# Fitting a nanobody to centromere protein M

This site on centromere protein M, from Ditrysia, presents leucine and phenylalanine side chains on loops, with lysine, arginine and glutamate close by. A binder has to cover the greasy surface while leaving nearby charges and backbone groups with either water or a suitable partner. Every structure and outcome described here was predicted by computer, and none was measured at the bench.

The target sequence, which may be one domain of the protein: MSLLEEDAVIAPWVGPMSAKNSLTAIVLSLNVEVIEKVSEALSEVHKKSRFRWKLVVLRSFHLEEVVKQSDLTGRVAIDFVIIALDTSRLFCLEWAKKELSQVHPDLRRRRVVLVNTSGLPVNAMAITAGELINFYTENNVDLLTADISNTENTTLLAQKLLKYMEVSIGVRTGIPNINV

The starting nanobody: QVQLQESGGGLVQAGGSLRLSCAASGRTDSIIMTGWFRQAPGKEREFVATIIVSDGSTYYTDSVKGRFTISRDNAKNTVYLQMNSLKPDDTAVYYCAAAVPTSRSSGSPDYEDYWGQGTQVTVSS

Computed backbone of the complex, before any changes:
Amino acid sequence: MSLLEEDAVIAPWVGPMSAKNSLTAIVLSLNVEVIEKVSEALSEVHKKSRFRWKLVVLRSFHLEEVVKQSDLTGRVAIDFVIIALDTSRLFCLEWAKKELSQVHPDLRRRRVVLVNTSGLPVNAMAITAGELINFYTENNVDLLTADISNTENTTLLAQKLLKYMEVSIGVRTGIPNINV
Amino acid sequence: QVQLQESGGGLVQAGGSLRLSCAASGRTDSIIMTGWFRQAPGKEREFVATIIVSDGSTYYTDSVKGRFTISRDNAKNTVYLQMNSLKPDDTAVYYCAAAVPTSRSSGSPDYEDYWGQGTQVTVSS
Repeated sequence: MSLLEEDAVIAPWVGPMSAKNSLTAIVLSLNVEVIEKVSEALSEVHKKSRFRWKLVVLRSFHLEEVVKQSDLTGRVAIDFVIIALDTSRLFCLEWAKKELSQVHPDLRRRRVVLVNTSGLPVNAMAITAGELINFYTENNVDLLTADISNTENTTLLAQKLLKYMEVSIGVRTGIPNINV
Repeated sequence: QVQLQESGGGLVQAGGSLRLSCAASGRTDSIIMTGWFRQAPGKEREFVATIIVSDGSTYYTDSVKGRFTISRDNAKNTVYLQMNSLKPDDTAVYYCAAAVPTSRSSGSPDYEDYWGQGTQVTVSS
């Protein structure tokens, strides 16, 4: 049995007050409307708030594609990964597992948040509640749920995600983070 | 516009092997993920194995890791599930499934899930 290959690791970045004073987040989904709504809400809420750091929001179906492009340009580290699920799809967890496998296990709790964006009740999901719970528990990622068809819920989701970003990289405390 | 045809199920003794096949026809060049689910009597349908068409990555539920192998023959548009070291707990109807992008969204892809009819696997002690 072969060892799991370590894929692209989110480039370590400690502290939002580095020389560039920016945080790069990526929104991953197989649903373009989800990508657009979450990305726009993040940008809008960040702009209206008084954050001291710059936010860059990347959009993709697959983390690997953005990492390859970043490597070619020699610059952009991805600091935070948002995996947005559509639980109406049979393979949503398998896709999410593939994307998550590209993030080192030690970074997942700090740098990844899973989002259930559909608002479907448990009995309308294509996956079981047990499968969803096992997924985020076993992979050490937090789950947020928001029905993004509702603008107020999407704004609240963005507020929560931005707080995760601040806490996860020590922006608020000024205490240096340990990188890997 | 995708049709899935399963074969290879049957009765086998514990410790034995079976190979399931799923032949796809129709818009097979549009399949992005394909794989197997199973449903035992009185239980919810559960994920078994999937293969991602673009890079061949495979994923398995924990209970079958090391015993089952999923593979795909691109020339035949056929997905296989090789099941070794079968246990009575593997008894279920096995369904082939595929995810296919739809063209109904202008500028925004969406997906349809397609299912086979299922094939019975029975593992006797």

Residues are numbered sequentially along each chain, not by an antibody scheme. In the starting model, target L90 and F91 lay against the binder's framework and its variable loops, the CDRs. Binder CDR2 met the target helix bearing E94, K97 and K98, while CDR3 also reached target L30, V32, F61 and R89. Each mutant was made from the best design so far, called the incumbent, and compared with it.

## A99D

Binder A99, in CDR3, rested its methyl group on target F91. With aspartate in its place, the mutant scored below the starting design, which remained the incumbent.

No reliable pose emerged, so the new contacts are unknown. A carboxylate beside a phenyl ring would probably lose water without gaining a countercharge.

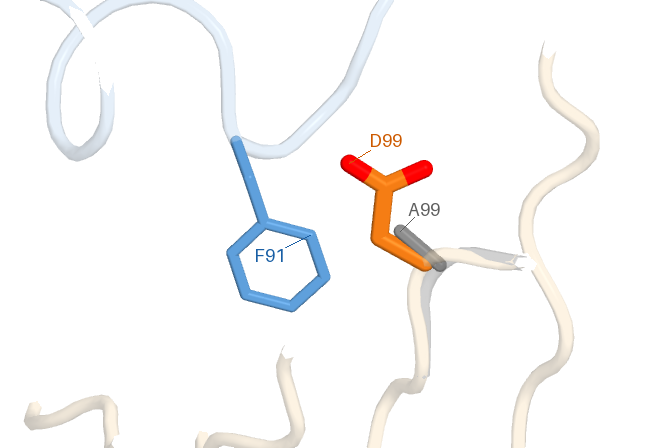
A99D laid onto the earlier design's pose, with the old side chain gray, the new one orange and target F91 blue. In every panel, a dashed line is a polar contact in that particular model; the text follows the consensus of the predictions, so the two can differ.

## D113N

In binder CDR3, D113 lay against target L90 and hydrogen-bonded to its backbone. Changing it to asparagine was predicted to boost binding, and this mutant became the incumbent.

The pose shifted. N113 bonded to the backbone of both target S88 and L90 and packed against target R89 and L90. Binder F47 also gained contact with target F91, and binder A97 with target L90. Asparagine is about the size of aspartate but can donate hydrogen bonds as well as accept them, which likely suits a stretch of exposed backbone.

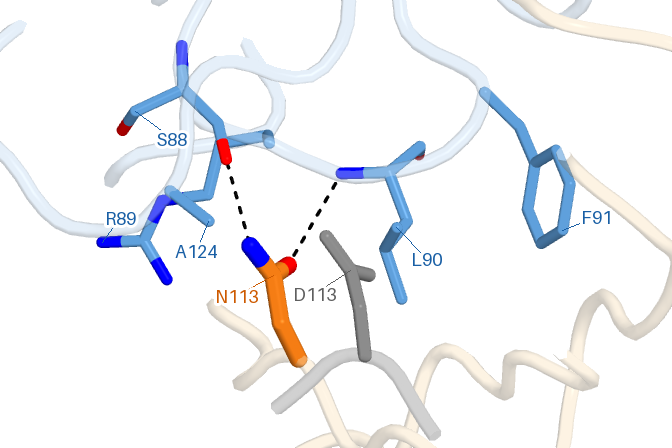
D113N among target S88, R89, L90, F91 and A124.

## D55T

Threonine replaced binder D55, a CDR2 residue that formed a salt bridge with target K98. The mutant scored far below the incumbent.

The nanobody could not be placed with confidence. Threonine is neutral and branches close to the backbone, so it may have both removed the attraction to the lysine and disturbed the loop.

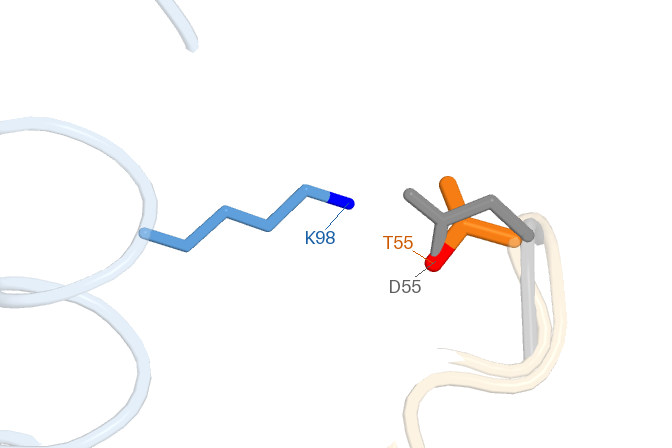
D55T near target K98, laid onto the earlier design's pose.

## G35Y

Binder G35, in CDR1, only grazed target F91. Putting a tyrosine there was predicted to diminish binding greatly.

The model settled on no clear arrangement. Light contact at a glycine need not mean there is room to fill, and a large ring probably competed for space with target F91 or the binder residues around it.

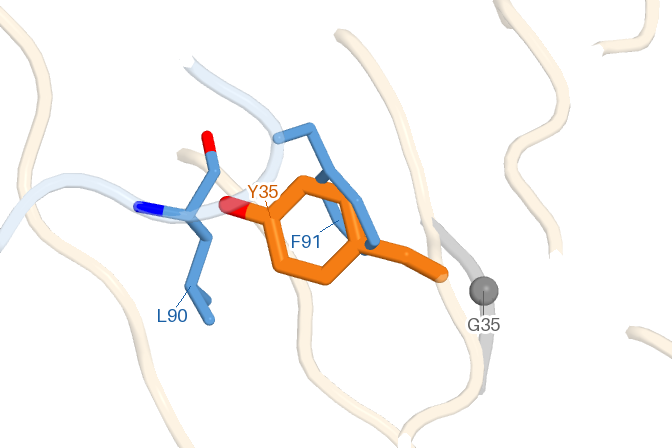
G35Y laid onto the earlier design's pose beside target L90 and F91.

## Y111V

Binder Y111, in CDR3, leaned on target L30 and R89. It also hydrogen-bonded to the backbone of target L90, while its own backbone bonded to target R89. The valine mutant scored above the incumbent and succeeded it, giving D113N/Y111V.

V111 kept the bond to target R89, packed against target L30 and F61, and formed a backbone-to-backbone hydrogen bond with that leucine. Binder D110 gained a bond to the backbone of target V32. Farther away, binder E44 left target T128, and binder D62 no longer sat near the like charge of target E138. The compact valine may have let CDR3 pair more closely with the target's main chain, outweighing the lost tyrosine contacts.

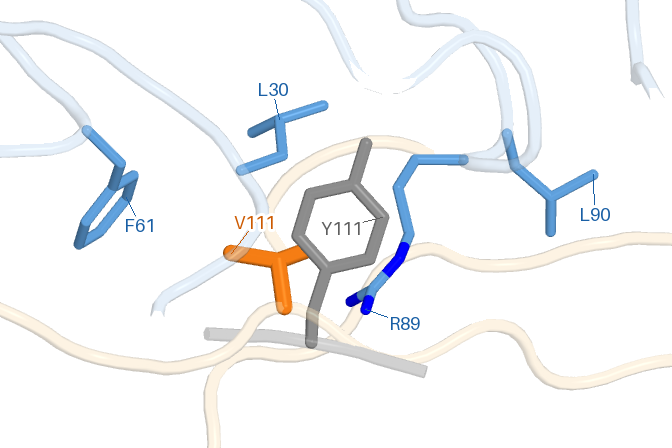
Y111V with target L30, F61, R89 and L90.

## A99D on D113N/Y111V

In the new incumbent, binder A99 only brushed target L90 and F91. Aspartate was tried in this setting, and the mutant scored far below the incumbent.

In a shifted pose, D99 touched target R89, L90 and F91 and hydrogen-bonded to the backbone of the latter two. Binder Y59 reached target K98, but binder I32, M33 and A97 lost their respective contacts with target F61, L30 and L90. The new bonds apparently could not repay the cost of burying a charge and giving up nonpolar packing elsewhere.

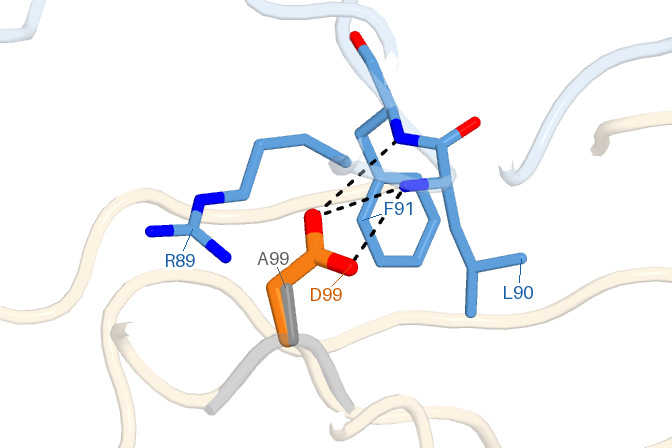
A99D with target R89, L90 and F91, the old binder laid onto the new pose.

## M33F

From CDR1, binder M33 spanned target L30, F91 and W95. Exchanging it for phenylalanine was predicted to diminish binding sharply.

F33 still met target F91 and W95 but no longer reached target L30. A flexible methionine can presumably follow this uneven surface better than a rigid ring, even where the neighbours are aromatic.

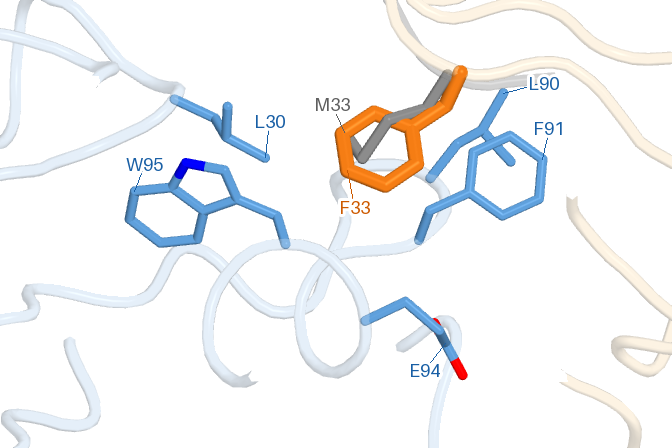
M33F among target L30, L90, F91, E94 and W95.

## N113W

Tryptophan took the place of binder N113, which bonded to the backbone of target S88 and L90 and packed against the leucine. This mutant scored far below the incumbent.

There was no dependable pose to inspect. The indole is likely too bulky here, and it cannot reproduce the amide's pairing of donor and acceptor.

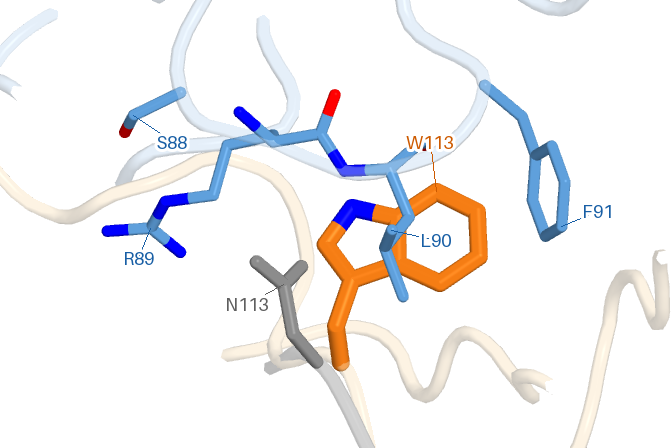
N113W laid onto the earlier design's pose, with target S88, R89, L90 and F91.

## S108E

Binder S108, in CDR3, made only glancing contact with target V32, I35 and R59. A change to glutamate was predicted to diminish binding.

E108 packed against target V32 and formed a salt bridge with target R59, but it also came close to target E36. Repulsion from that acid may have outweighed the bridge, since an added charge feels all of its neighbours.

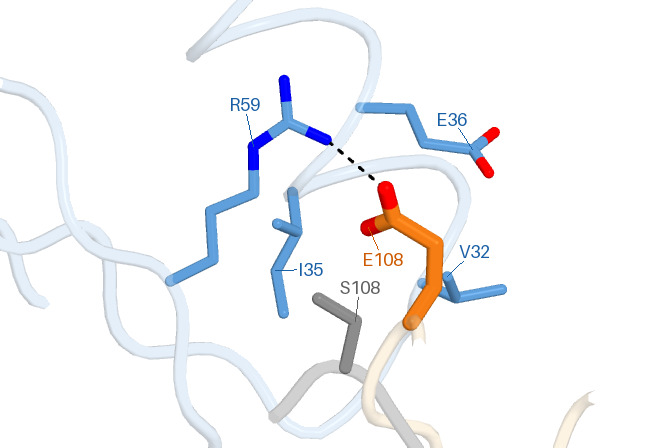
S108E beside target V32, I35, E36 and R59.

## V111F

Binder V111 touched target L30 and F61, and its backbone bonded to target L30 and R89. With phenylalanine there, the mutant scored far below the incumbent.

The prediction left the pose uncertain. A ring may obstruct the close backbone approach that valine allowed. Size alone seems insufficient as an explanation, because tyrosine had been accommodated, perhaps helped by a hydroxyl bond that phenylalanine cannot make.

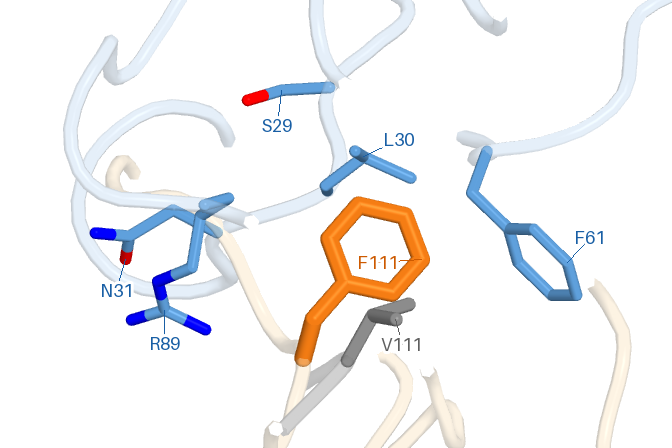
V111F laid onto the earlier design's pose near target S29, L30, N31, F61 and R89.

## Y59F

In CDR2, binder Y59 lay along target E94 and K97. Removing its hydroxyl to give phenylalanine was predicted to diminish binding by a wide margin.

F59 kept both contacts and added target K98, while binder I32 parted from target F61 and binder M33 from target L30. The hydroxyl may suit this charged helix, but the local contacts do not explain so large an effect.

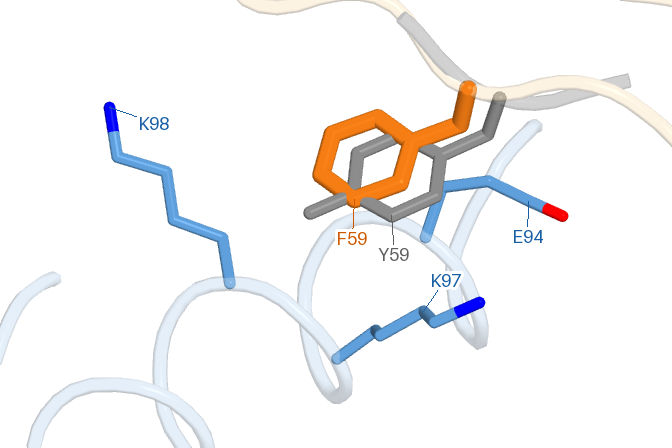
Y59F with target E94, K97 and K98.

## D55N

Binder D55, still paired with target K98, was changed to asparagine. The result scored far below the incumbent.

No trustworthy pose was found. Asparagine keeps nearly the shape of aspartate without its charge, so this mutant and D55T together point to the salt bridge as the important feature. The same swap had helped at binder position 113, where the hydrogen-bond partner was backbone.

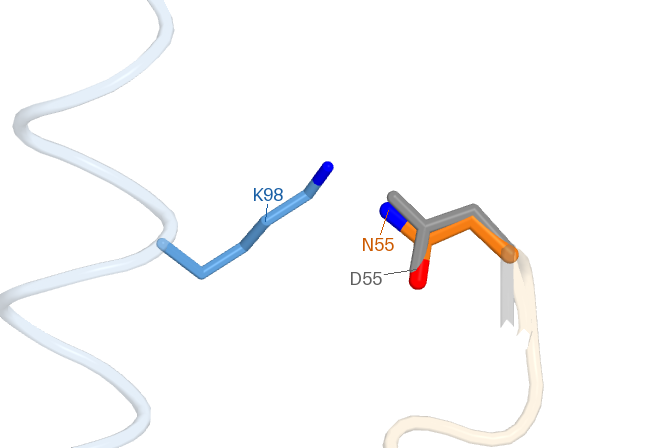
D55N and target K98, with the mutant laid onto the earlier design's pose.

## P109D

Binder P109, in CDR3, sat against target F61. Substituting aspartate was predicted to diminish binding severely.

The complex could not be modelled with confidence. A negative charge may be unwelcome against the phenyl ring and next to binder D110, although this mutant alone could not separate that effect from the loss of proline.

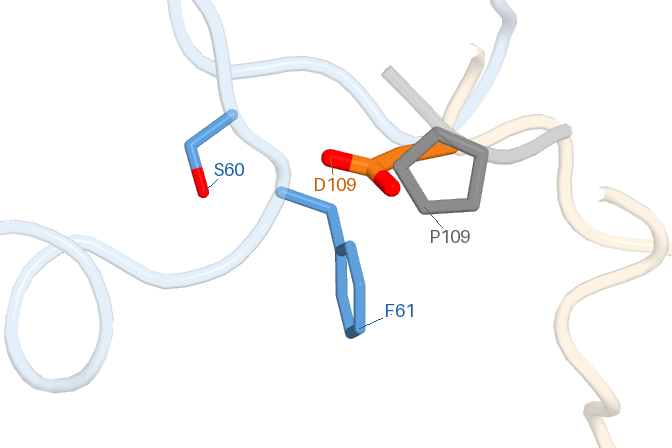
P109D laid onto the earlier design's pose beside target S60 and F61.

## P109T

The same binder proline, in contact with target F61, was next changed to threonine. This mutant scored above the incumbent, and D113N/Y111V/P109T was carried forward.

T109 stayed against target F61. Binder F37 and W115 both gained contact with target M125, and binder N113 regained its packing against target R89. Proline was therefore dispensable, which makes charge the likelier problem in P109D. Threonine may preserve some nonpolar contact while letting the loop settle differently.

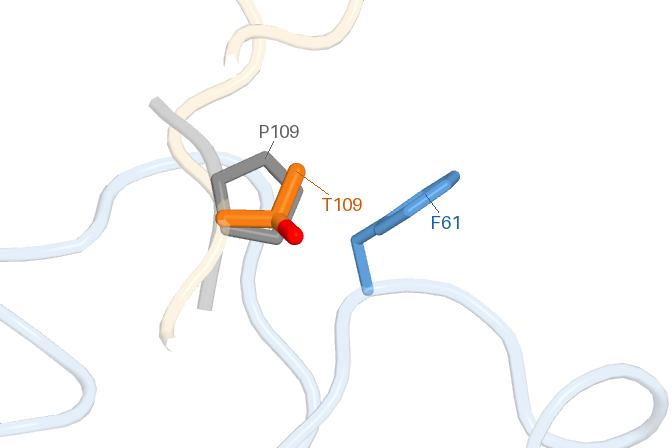
P109T next to target F61.

## N113Y

Binder N113 now packed against target R89 and L90 while bonding to the backbone of target S88 and L90. Its tyrosine mutant scored far below the incumbent.

As with tryptophan, no convincing pose resulted. Both outcomes suggest that this position needs a small polar group and has little room for a ring.

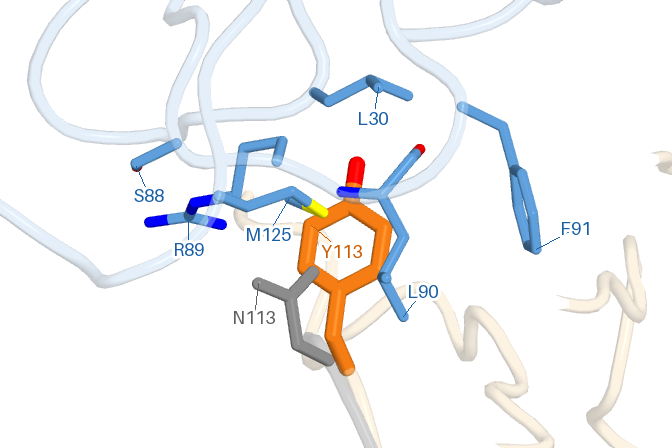
N113Y laid onto the earlier design's pose among target L30, S88, R89, L90, F91 and M125.

## I52L

Binder I52, in CDR2, had touched target K98 at the start but had no consistent target contact in the incumbent. Changing it to its isomer leucine was predicted to diminish binding greatly.

The pose was uncertain, and direct contacts offer no explanation. The branching of isoleucine might help support the shape of CDR2.

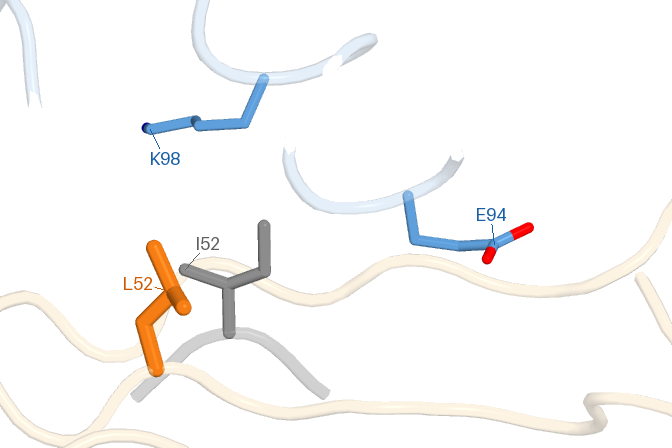
I52L with target E94 and K98.

## P101G

Glycine replaced binder P101, a CDR3 residue resting on target F61. The mutant scored far below the incumbent.

The pose shifted, leaving G101 just skimming target L30, F61 and R89. Binder I32 gained target L30, while binder M33 traded that leucine for target E94. Binder F37 lost target M125, binder A97 lost target L90, and binder D55 approached the like charge of target E64. Glycine probably removed both a packing surface and a restraint on the loop.

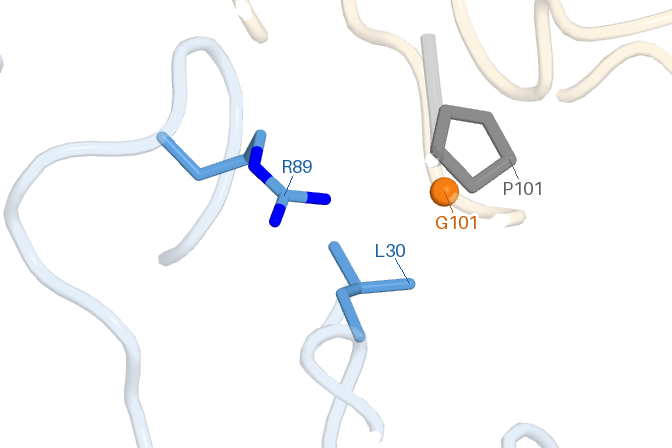
P101G with target L30 and R89, the old binder laid onto the new pose.

## D113N/Y111V/P109T

The best design overall carried D113N/Y111V/P109T, all in CDR3. It scored far above the starting nanobody, and its interface was predicted with confidence.

Its sequence: QVQLQESGGGLVQAGGSLRLSCAASGRTDSIIMTGWFRQAPGKEREFVATIIVSDGSTYYTDSVKGRFTISRDNAKNTVYLQMNSLKPDDTAVYYCAAAVPTSRSSGSTDVENYWGQGTQVTVSS

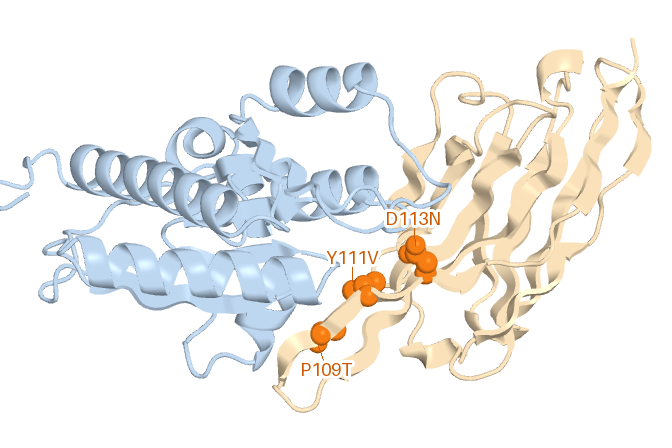
The final complex, with the target pale blue, the binder pale orange and the D113N/Y111V/P109T side chains as orange spheres.

## What this target wants from a binder

The predictions favor closely fitted nonpolar cover on two patches. Binder M33, F37, F47, T50, A97 and W115 surround target L90 and F91, while binder I32, P101, T109 and V111 gather around target F61. Within these groups, the preferred side chains are a flexible methionine at 33, a proline at 101, a neutral threonine at 109 and a compact valine at 111.

Among the binder's polar groups, the models favor a small amide at 113 for the backbone of target S88 and L90, an acid at 55 for target K98, and tyrosine at 59 along the charged helix. Binder D110 also pairs with target R89, though it was never varied.

The predictions argue against new rings at binder positions 33, 35 and 113, phenylalanine at 111, and acids at 99, 108 and 109, where the target offers nonpolar surface or a competing negative charge. They also favor keeping binder I52, where even a conservative change to a residue with no steady target contact proved costly.